The target is an archaeal AAA ATPase, with this sequence: MYRIKIERDELHSRLGGGFPEGSLVLIEGENGSGKSALTQRFAYGFLMNGHTVTIISTELTVRDFIKQMYSLNYPIASFLLHNRLVFVPVYPIIGNMRNRKDFLGRLMSSPSLFKTDIIIIDTLSSLVKASLNVESRSVQLLSFFKRLMALDRTIILNVEKGVMKEEILAPFRAAANVYLETSINKIGGMVNRIAFVRRYANAQGRVENTIAFRVEAGTGIILEIMAIS

The binder is a 120-residue nanobody (VHH), starting from: EVQLVESGGGVVQPGGSLRLSCAASGFTFSDYDMYWYRQAAGIERELIARIFTDDGKFYVDSVKGRFTISRDNSENTMYLQMNSLRAEDTGLYYCAKDGSARGWDKPHIWGQGTLVTVSS

Predicted structure:
């Protein structure tokens, strides 16, 4: 079990303490539904529990990632310094693909990026969309993730709804041991974020079906409670 | 074949000390992070300490300041020095090898465990 417990919140108690070793975790939701904030909180939790993490980001530069993590009070500078956290920004490369014929193939040929306990891809949808030969490369990428899972690495994939074709995405959903669906709802100027736990295979602790939360500067993830204080 | 053999467990009074050893064979010991896990009755195994290949160390809060992880790469042996033992330290102690190095290794490899009982 890769654990996500930190003292500041109880998110771990809602998710069985963390995620199984050698699992595939899929987080699917619309833009702004909290996928990146959740995976940033998971990454911080993993690091605080002595695990190592790689983040492959199509969304942030190194500077913006560091600023965002600190703005949520998830300080990670020492983890970066000691290679407990590896951050790989691929946005400038993907955005400028004029001479990159086989980006996914080259990524999969870089084993040093995949030596950590957990690998987070934010987002898989952007990463796959930038690839030539999407159908064949998606199959190869899933096979590569399954090899990493056989080495007890846990893979966490963020997917934005409506970006990937269903025939490309369906195999990743089918392979997922944990499947979270995130939603955002604006009612009367209030923003409610909800993570629905659609699948959690072989849970070793209590897993909530629904986790309501918000994201707050200086605090990070705050769990919403329906009970009166 | 990768093998991990724990030793040094036993019965000890509260406040006492034990030193656990993990003898490793079948792989290049210095290339891997190594772990100590603990399993209390009715609870899943929990990570309690990790030693990285760069000699960095991690401890869970419940043992920090009381337990010391170390390794001797020339003897292919990892140690756990346990001081100021408490009743809640009772359990099976497992060493484990990181399965993630270099892409030719199997998933996490576990020893058989050594029993530590802290009772008055």
């Amino acid at each position: 079990m890769y654990r996500i417990k930190i003292e500041r919140d109880e998110l771990h108690s809602r998710l069985g303490g963390g995620f199984p070793e050698g699992s595939l975790v899929l987080i699917e939701g619309e833009n702004g539904s909290g996928k990146s904030a959740l995976t940033q909180r998971f990454a911080y939790g993993f690091l605080m529990n002595g695990h190592t993490v790689t983040i492959i980001s199509t969304e942030l530069t190194v500077r913006d990632f560091i600023k965002q993590m600190y703005s949520l009070n998830y300080p990670i500078a020492s983890f970066l310094l000691h290679n407990r956290l590896v951050f790989v920004p691929v946005y400038p490369i993907i955005g400028n693909m004029r001479n990159r014929k086989d980006f996914l193939g080259r990524l999969m040929s870089s084993p040093s990026l995949f030596k950590t306990d957990i690998i987070i891809i934010d987002t898989l949808s952007s990463l796959v969309k930038a690839s030539l030969n999407v159908e064949s490369r998606s199959v190869q990428l899933l096979s590569f993730f399954k090899r990493l899972m056989a080495l007890d690495r846990t893979i966490i994939l963020n997917v934005e709804k409506g970006v990937m074709k269903e025939e490309i995405l369906a195999p990743f959903r089918a392979a997922a041991n944990v499947y979270l669906e995130t939603s955002i709802n604006k009612i009367g100027g209030m923003v409610n974020r909800i993570a629905f736990v659609r699948r959690y295979a072989n849970a070793q602790g209590r897993v909530e079906n629904t986790i309501a939360f918000r994201v707050e500067a200086g605090t990070g993830i705050i769990l919403e409670i329906m009970a009166i204080s | 074949e990768v093998q991990l053999v724990e030793s040094g467990g036993g019965v000890v009074q509260p406040g006492g000390s034990l030193r656990l050893s993990c003898a490793a064979s079948g792989f290049t010991f210095s290339d891997y992070d190594m772990y100590w896990y603990r399993q209390a009755a009715g609870i899943e195994r929990e990570l309690i300490a990790r030693i990285f290949t760069d000699d960095g160390k991690f401890y869970v809060d419940s043992v920090k300041g009381r337990f010391t992880i170390s390794r001797d790469n020339s003897e292919n042996t990892m140690y756990l020095q346990m001081n100021s033992l408490r009743a809640e330290d009772t359990g099976l102690y497992y060493c484990a090898k990181d399965g993630s190095a270099r892409g030719w290794d199997k998933p996490h490899i576990w020893g058989q465990g050594t029993l530590v009982t802290v009772s008055s």

The site is made mostly of loops and helices. It takes in the target's Asn49, Gly50 and Arg84, a loop running from Phe114 to Asp117, and the stretch from Phe144 to Arg153, so it mixes charged and hydrophobic surface. Residues are numbered sequentially along each chain, not by an antibody scheme. All structures here are predicted, and every outcome is a computed assessment of the modelled interface rather than a measurement.

## Step 1: D54L

D54L, in CDR2, comes out far behind the starting design in the prediction. The binder's Asp54 forms a salt bridge with target Arg84. Leucine is similar in size but cannot pair with a charge, and the variant has no reliable placement on the target, which suggests that the bridge helps anchor the nanobody. The starting design remains the incumbent.

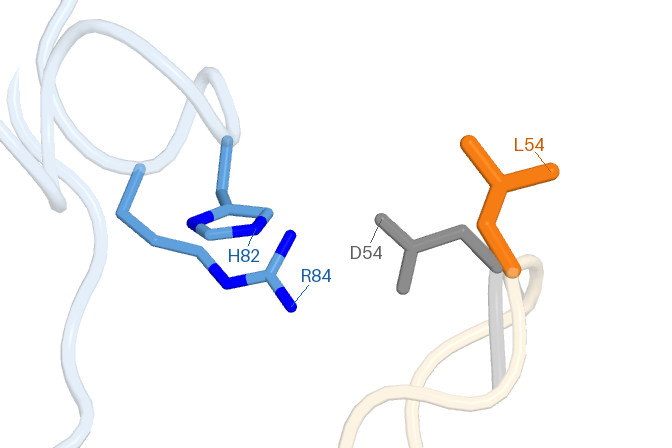
D54L laid onto the earlier pose, with the old side chain in gray, the new one in orange, and target His82 and Arg84 in blue. Each close-up shows one of several predicted models, with close polar atoms joined by dashes; the text goes by what most predictions agree on, which may be fewer bonds.

## Step 2: G56E

The calculation disfavors G56E, also in CDR2. Gly56 only grazes target Arg84. A glutamate could in principle pair with that arginine, yet the model settles on no dependable complex. The loop may need glycine's small size or backbone freedom.

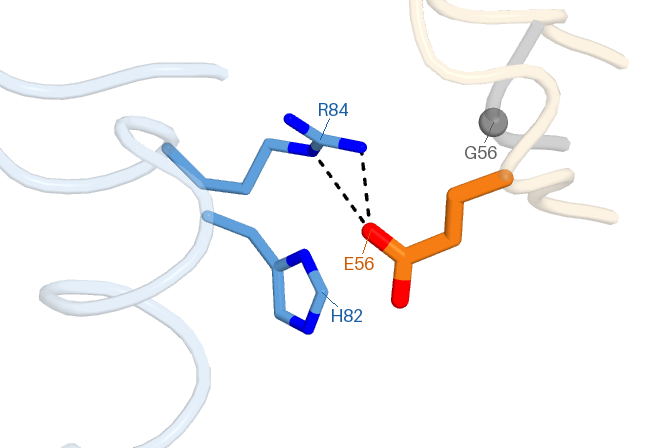
G56E beside target His82 and Arg84.

## Step 3: R102D

R102D, a charge reversal in CDR3, comes out far ahead and becomes the incumbent. Neither residue touches the target consistently, so contacts do not explain the gain. A longer-range effect is possible, since this loop lies near the target's positively charged Lys115 and Arg153, as is a change in loop shape.

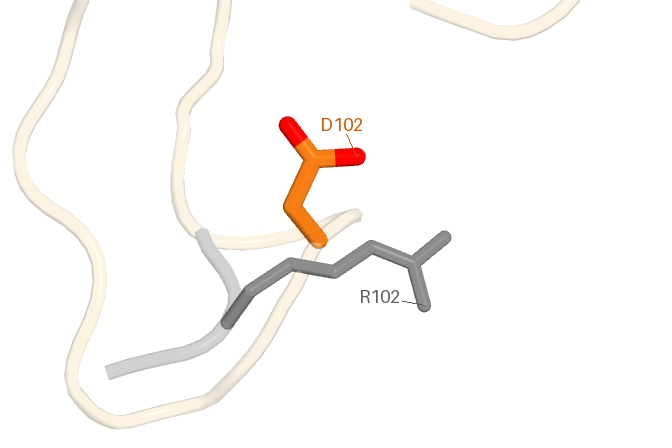
R102D, with no target residue near enough to be drawn.

## Step 4: F58A

F58A is strongly disfavored against the new incumbent. In CDR2, the Phe58 ring rests against target Asn49 and Gly50. Alanine leaves only a methyl group to cover that surface, and the predicted docking becomes uncertain.

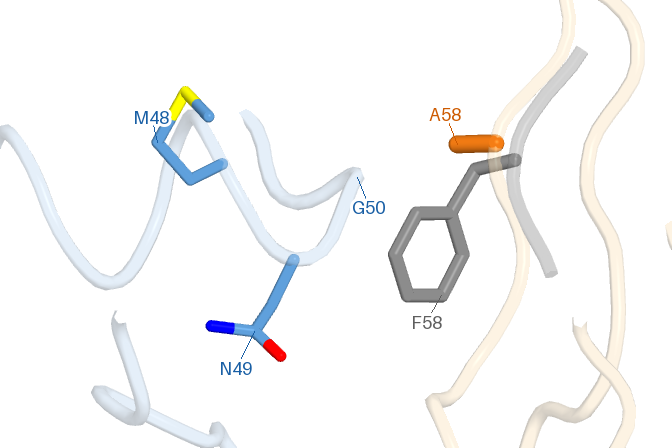
F58A with target Met48, Asn49 and Gly50.

## Step 5: F58I

With F58I, the design falls far behind in the prediction. Isoleucine retains much of the hydrophobic bulk, but it too yields no trustworthy pose. Taken with the alanine result, this suggests that shape matters: a flat ring can probably lie along target Asn49 and Gly50 in a way that neither aliphatic side chain can.

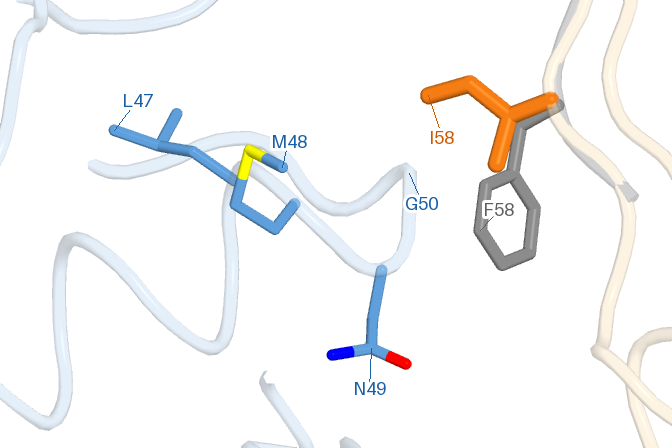
F58I laid onto the earlier pose, with target Leu47, Met48, Asn49 and Gly50.

## Step 6: G103D

The CDR3 mutation G103D is disfavored by a wide margin. Gly103 brushes target Lys115 and Arg153, whereas aspartate brushes only Lys115 and gains no salt bridge. So small a contact change hardly accounts for the result, and the loop may depend on glycine's flexibility. The benefit of an acid at position 102 does not extend to its neighbor.

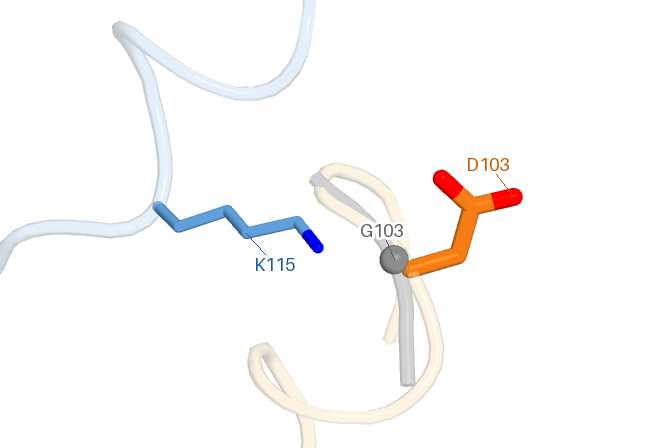
G103D next to target Lys115.

## Step 7: R50Q

The prediction puts R50Q far behind the incumbent. From CDR2, the binder's Arg50 donates a hydrogen bond to the backbone of target Gly50 and forms a salt bridge with target Asp117. With glutamine, the nanobody cannot be placed with confidence. Glutamine can still donate hydrogen bonds, so arginine's charge and reach are probably what is missed.

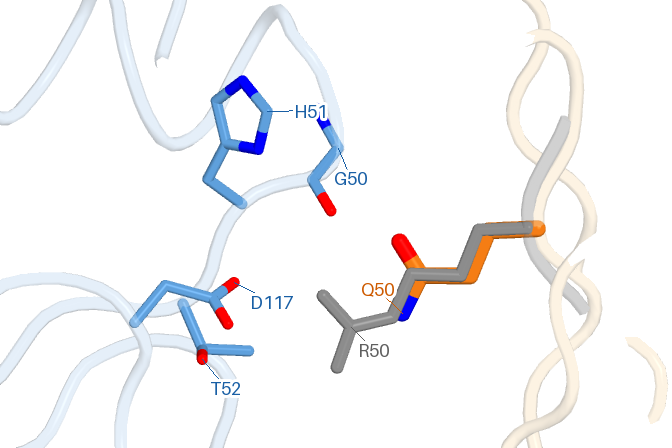
R50Q laid onto the earlier pose, with target Gly50, His51, Thr52 and Asp117.

## Step 8: S100Q

S100Q, in CDR3, is heavily disfavored. Ser100 sits against target Lys115 and hydrogen-bonds to its backbone, while glutamine holds no lasting contact. The longer side chain likely cannot fit where the short hydroxyl does.

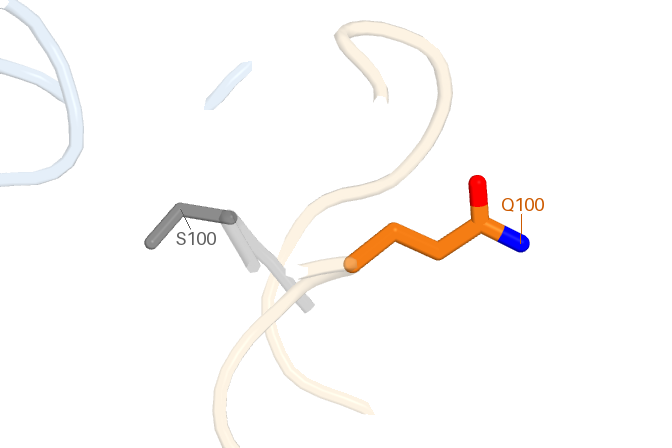
S100Q with the old binder laid onto the new pose and no target residue close enough to draw.

## Step 9: H108K

The calculation favors H108K, and the incumbent is now R102D/H108K. This CDR3 position has no persistent target contact before or after, leaving the cause open. Lysine's fuller positive charge may be attracted from a distance by target Asp117, though no salt bridge appears.

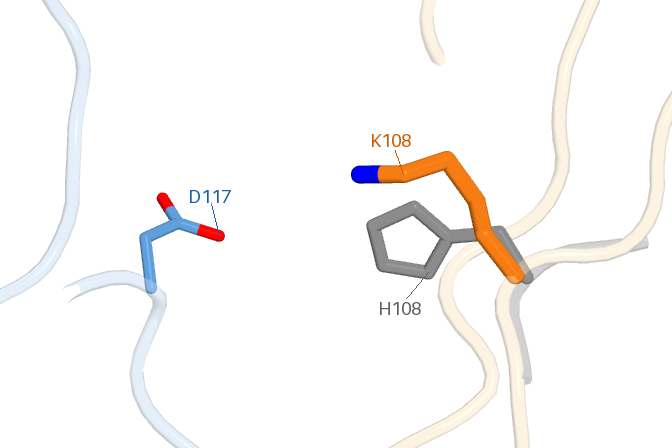
H108K with target Asp117.

## Step 10: D105L

D105L lands far behind in the prediction. The CDR3 aspartate only skims target Leu151, and leucine packs against it properly. Elsewhere, however, binder Ser100 loses its hydrogen bond and packing with target Lys115, and the backbone of binder Leu47 loses its hydrogen bond to target Arg3. The local hydrophobic gain seems to come at the cost of the wider fit.

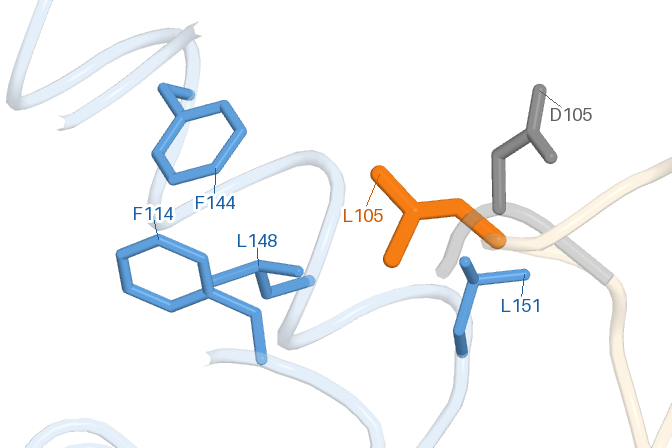
D105L among target Phe114, Phe144, Leu148 and Leu151.

## Step 11: P107R

P107R is strongly favored and joins R102D/H108K in the incumbent. Pro107 in CDR3 lies against target Leu151, and arginine extends that contact to Asp152, whose negative charge may suit it even without a salt bridge.

The rest of the interface shifts too. Binder Phe52 now meets target Thr52, binder Asp105 packs against target Leu151, and binder Lys106 hydrogen-bonds to the target's Lys115 backbone. Meanwhile the framework gives up the Glu46 salt bridge and Leu47 backbone hydrogen bond to target Arg3, and the Asp61 salt bridge to target Lys5. Removing the rigid proline may help the loops settle closer, apparently outweighing those losses.

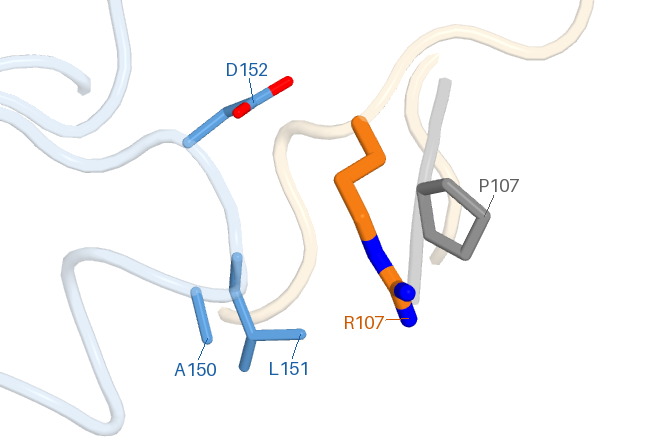
P107R with target Ala150, Leu151 and Asp152, the old binder laid onto the new pose.

## Step 12: R107Y

R107Y comes out far behind. Where arginine packs against target Leu151 and Asp152, tyrosine makes only glancing contact with Ala150 and Leu151. Binder Phe52 and Asp105 lose the packing they just gained, and the backbone of binder Trp104 loses its hydrogen bond to target Arg153. Removing proline therefore seems insufficient, and arginine's charge or flexible length probably contributes.

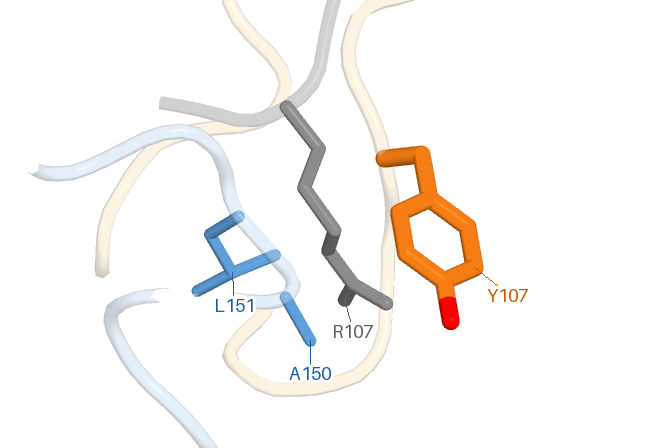
R107Y with target Ala150 and Leu151, the old binder laid onto the new pose.

## Step 13: W104L

W104L comes out about level with the incumbent and is not carried forward. Trp104 in CDR3 covers a hydrophobic patch formed by target Pro111, Phe114, Phe144 and Leu148, and its backbone hydrogen-bonds to target Arg153. Leucine keeps only the backbone bond. The ring's extensive packing appears to count for less in the calculation than its size would suggest.

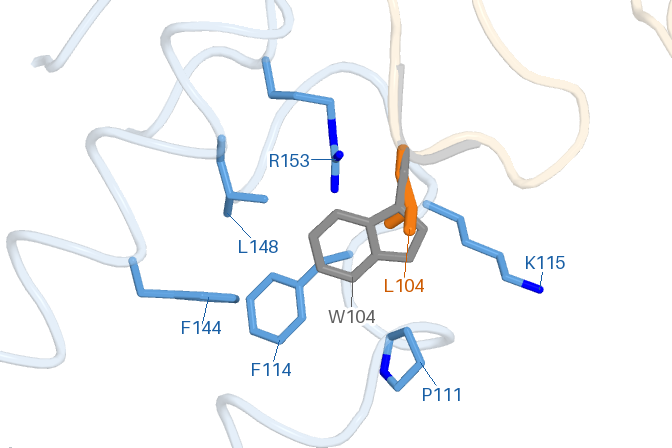
W104L with target Pro111, Phe114, Lys115, Phe144, Leu148 and Arg153.

## Step 14: W104F

The calculation neither favors nor disfavors W104F, so tryptophan stays. Phenylalanine retains the packing on target Phe114 and Leu148 but not on Pro111 or Phe144. Tryptophan, leucine and phenylalanine all preserve the backbone hydrogen bond to target Arg153, which may be why they fare alike.

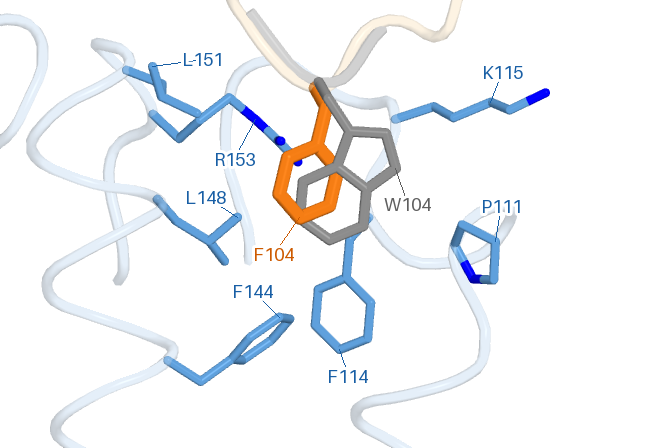
W104F with target Pro111, Phe114, Lys115, Phe144, Leu148, Leu151 and Arg153.

## Step 15: K106R

K106R leaves the prediction essentially unchanged, and the incumbent stands. Lys106 in CDR3 forms a salt bridge with target Asp117, hydrogen-bonds to the Lys115 backbone, pairs backbone to backbone with Leu151, and lies along Thr116, Asp117, Asp152 and Arg153. Arginine keeps all of this except the Thr116 contact, while bringing its charge near that of target Arg153. Either basic residue seems able to fill the role.

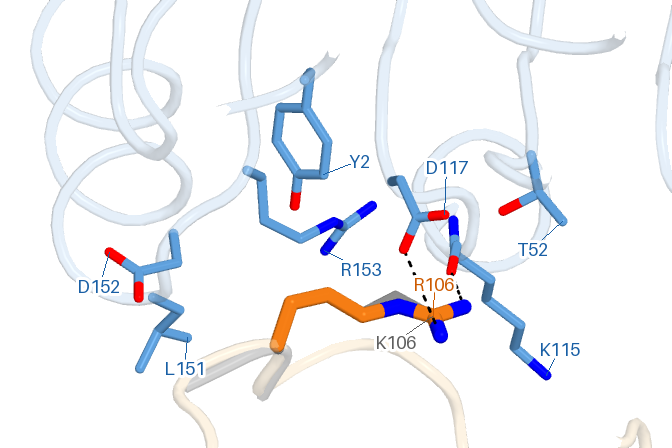
K106R with target Tyr2, Thr52, Lys115, Asp117, Leu151, Asp152 and Arg153.

## Step 16: K106Y

K106Y is disfavored by the calculation. Tyrosine gives up the salt bridge to target Asp117 and lysine's hydrogen bonds. It instead bonds to the target's Pro111 backbone and, through its own backbone, to Arg153, while packing among Phe114, Lys115, Leu148, Leu151 and Arg153. Binder Trp104 loses its contacts with target Leu148 and Arg153 and picks up Met108, Ser109 and Ser110, and binder Phe52 leaves target Thr52. The new ring appears to crowd the tryptophan aside without repaying the lost charge pair.

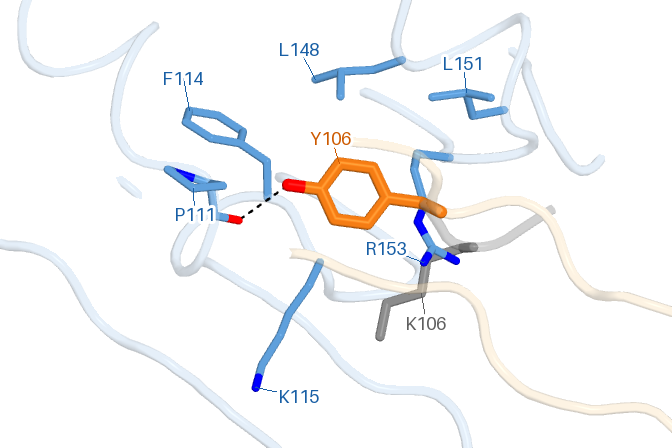
K106Y with target Pro111, Phe114, Lys115, Leu148, Leu151 and Arg153, the old binder laid onto the new pose.

## The resulting design

The best design is R102D/P107R/H108K, far ahead of the start in the prediction and with a confidently modelled interface: EVQLVESGGGVVQPGGSLRLSCAASGFTFSDYDMYWYRQAAGIERELIARIFTDDGKFYVDSVKGRFTISRDNSENTMYLQMNSLRAEDTGLYYCAKDGSADGWDKRKIWGQGTLVTVSS

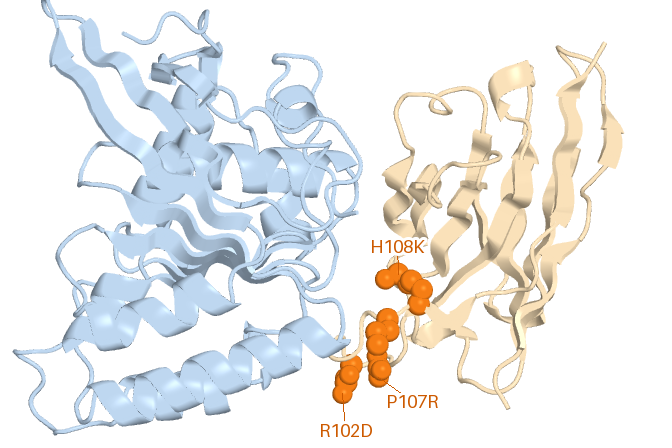
The whole final complex, with the target in pale blue, the binder in pale orange, and the side chains that differ from the start as orange spheres.

In CDR2, the predictions favor a long positive side chain at 50 for target Asp117, an acid at 54 for target Arg84, and an aromatic ring at 58 over target Asn49 and Gly50. Binder Phe52 adds packing, though its importance is untested.

In CDR3, they favor lysine or arginine at 106, also facing target Asp117, and arginine at 107 beside target Leu151 and Asp152. Position 104 accepts tryptophan, phenylalanine or leucine, each with its backbone bonded to target Arg153. Binder Asp102 and Lys108 are preferred despite making no steady contact.

The predictions argue against breaking the charge pairs with target Arg84 and Asp117, replacing the glycines at 56 and 103 with acids, lengthening Ser100 to glutamine, or placing tyrosine at 106 or 107. They also disfavor extra hydrophobic contact that displaces polar bonds elsewhere, as leucine at 105 does.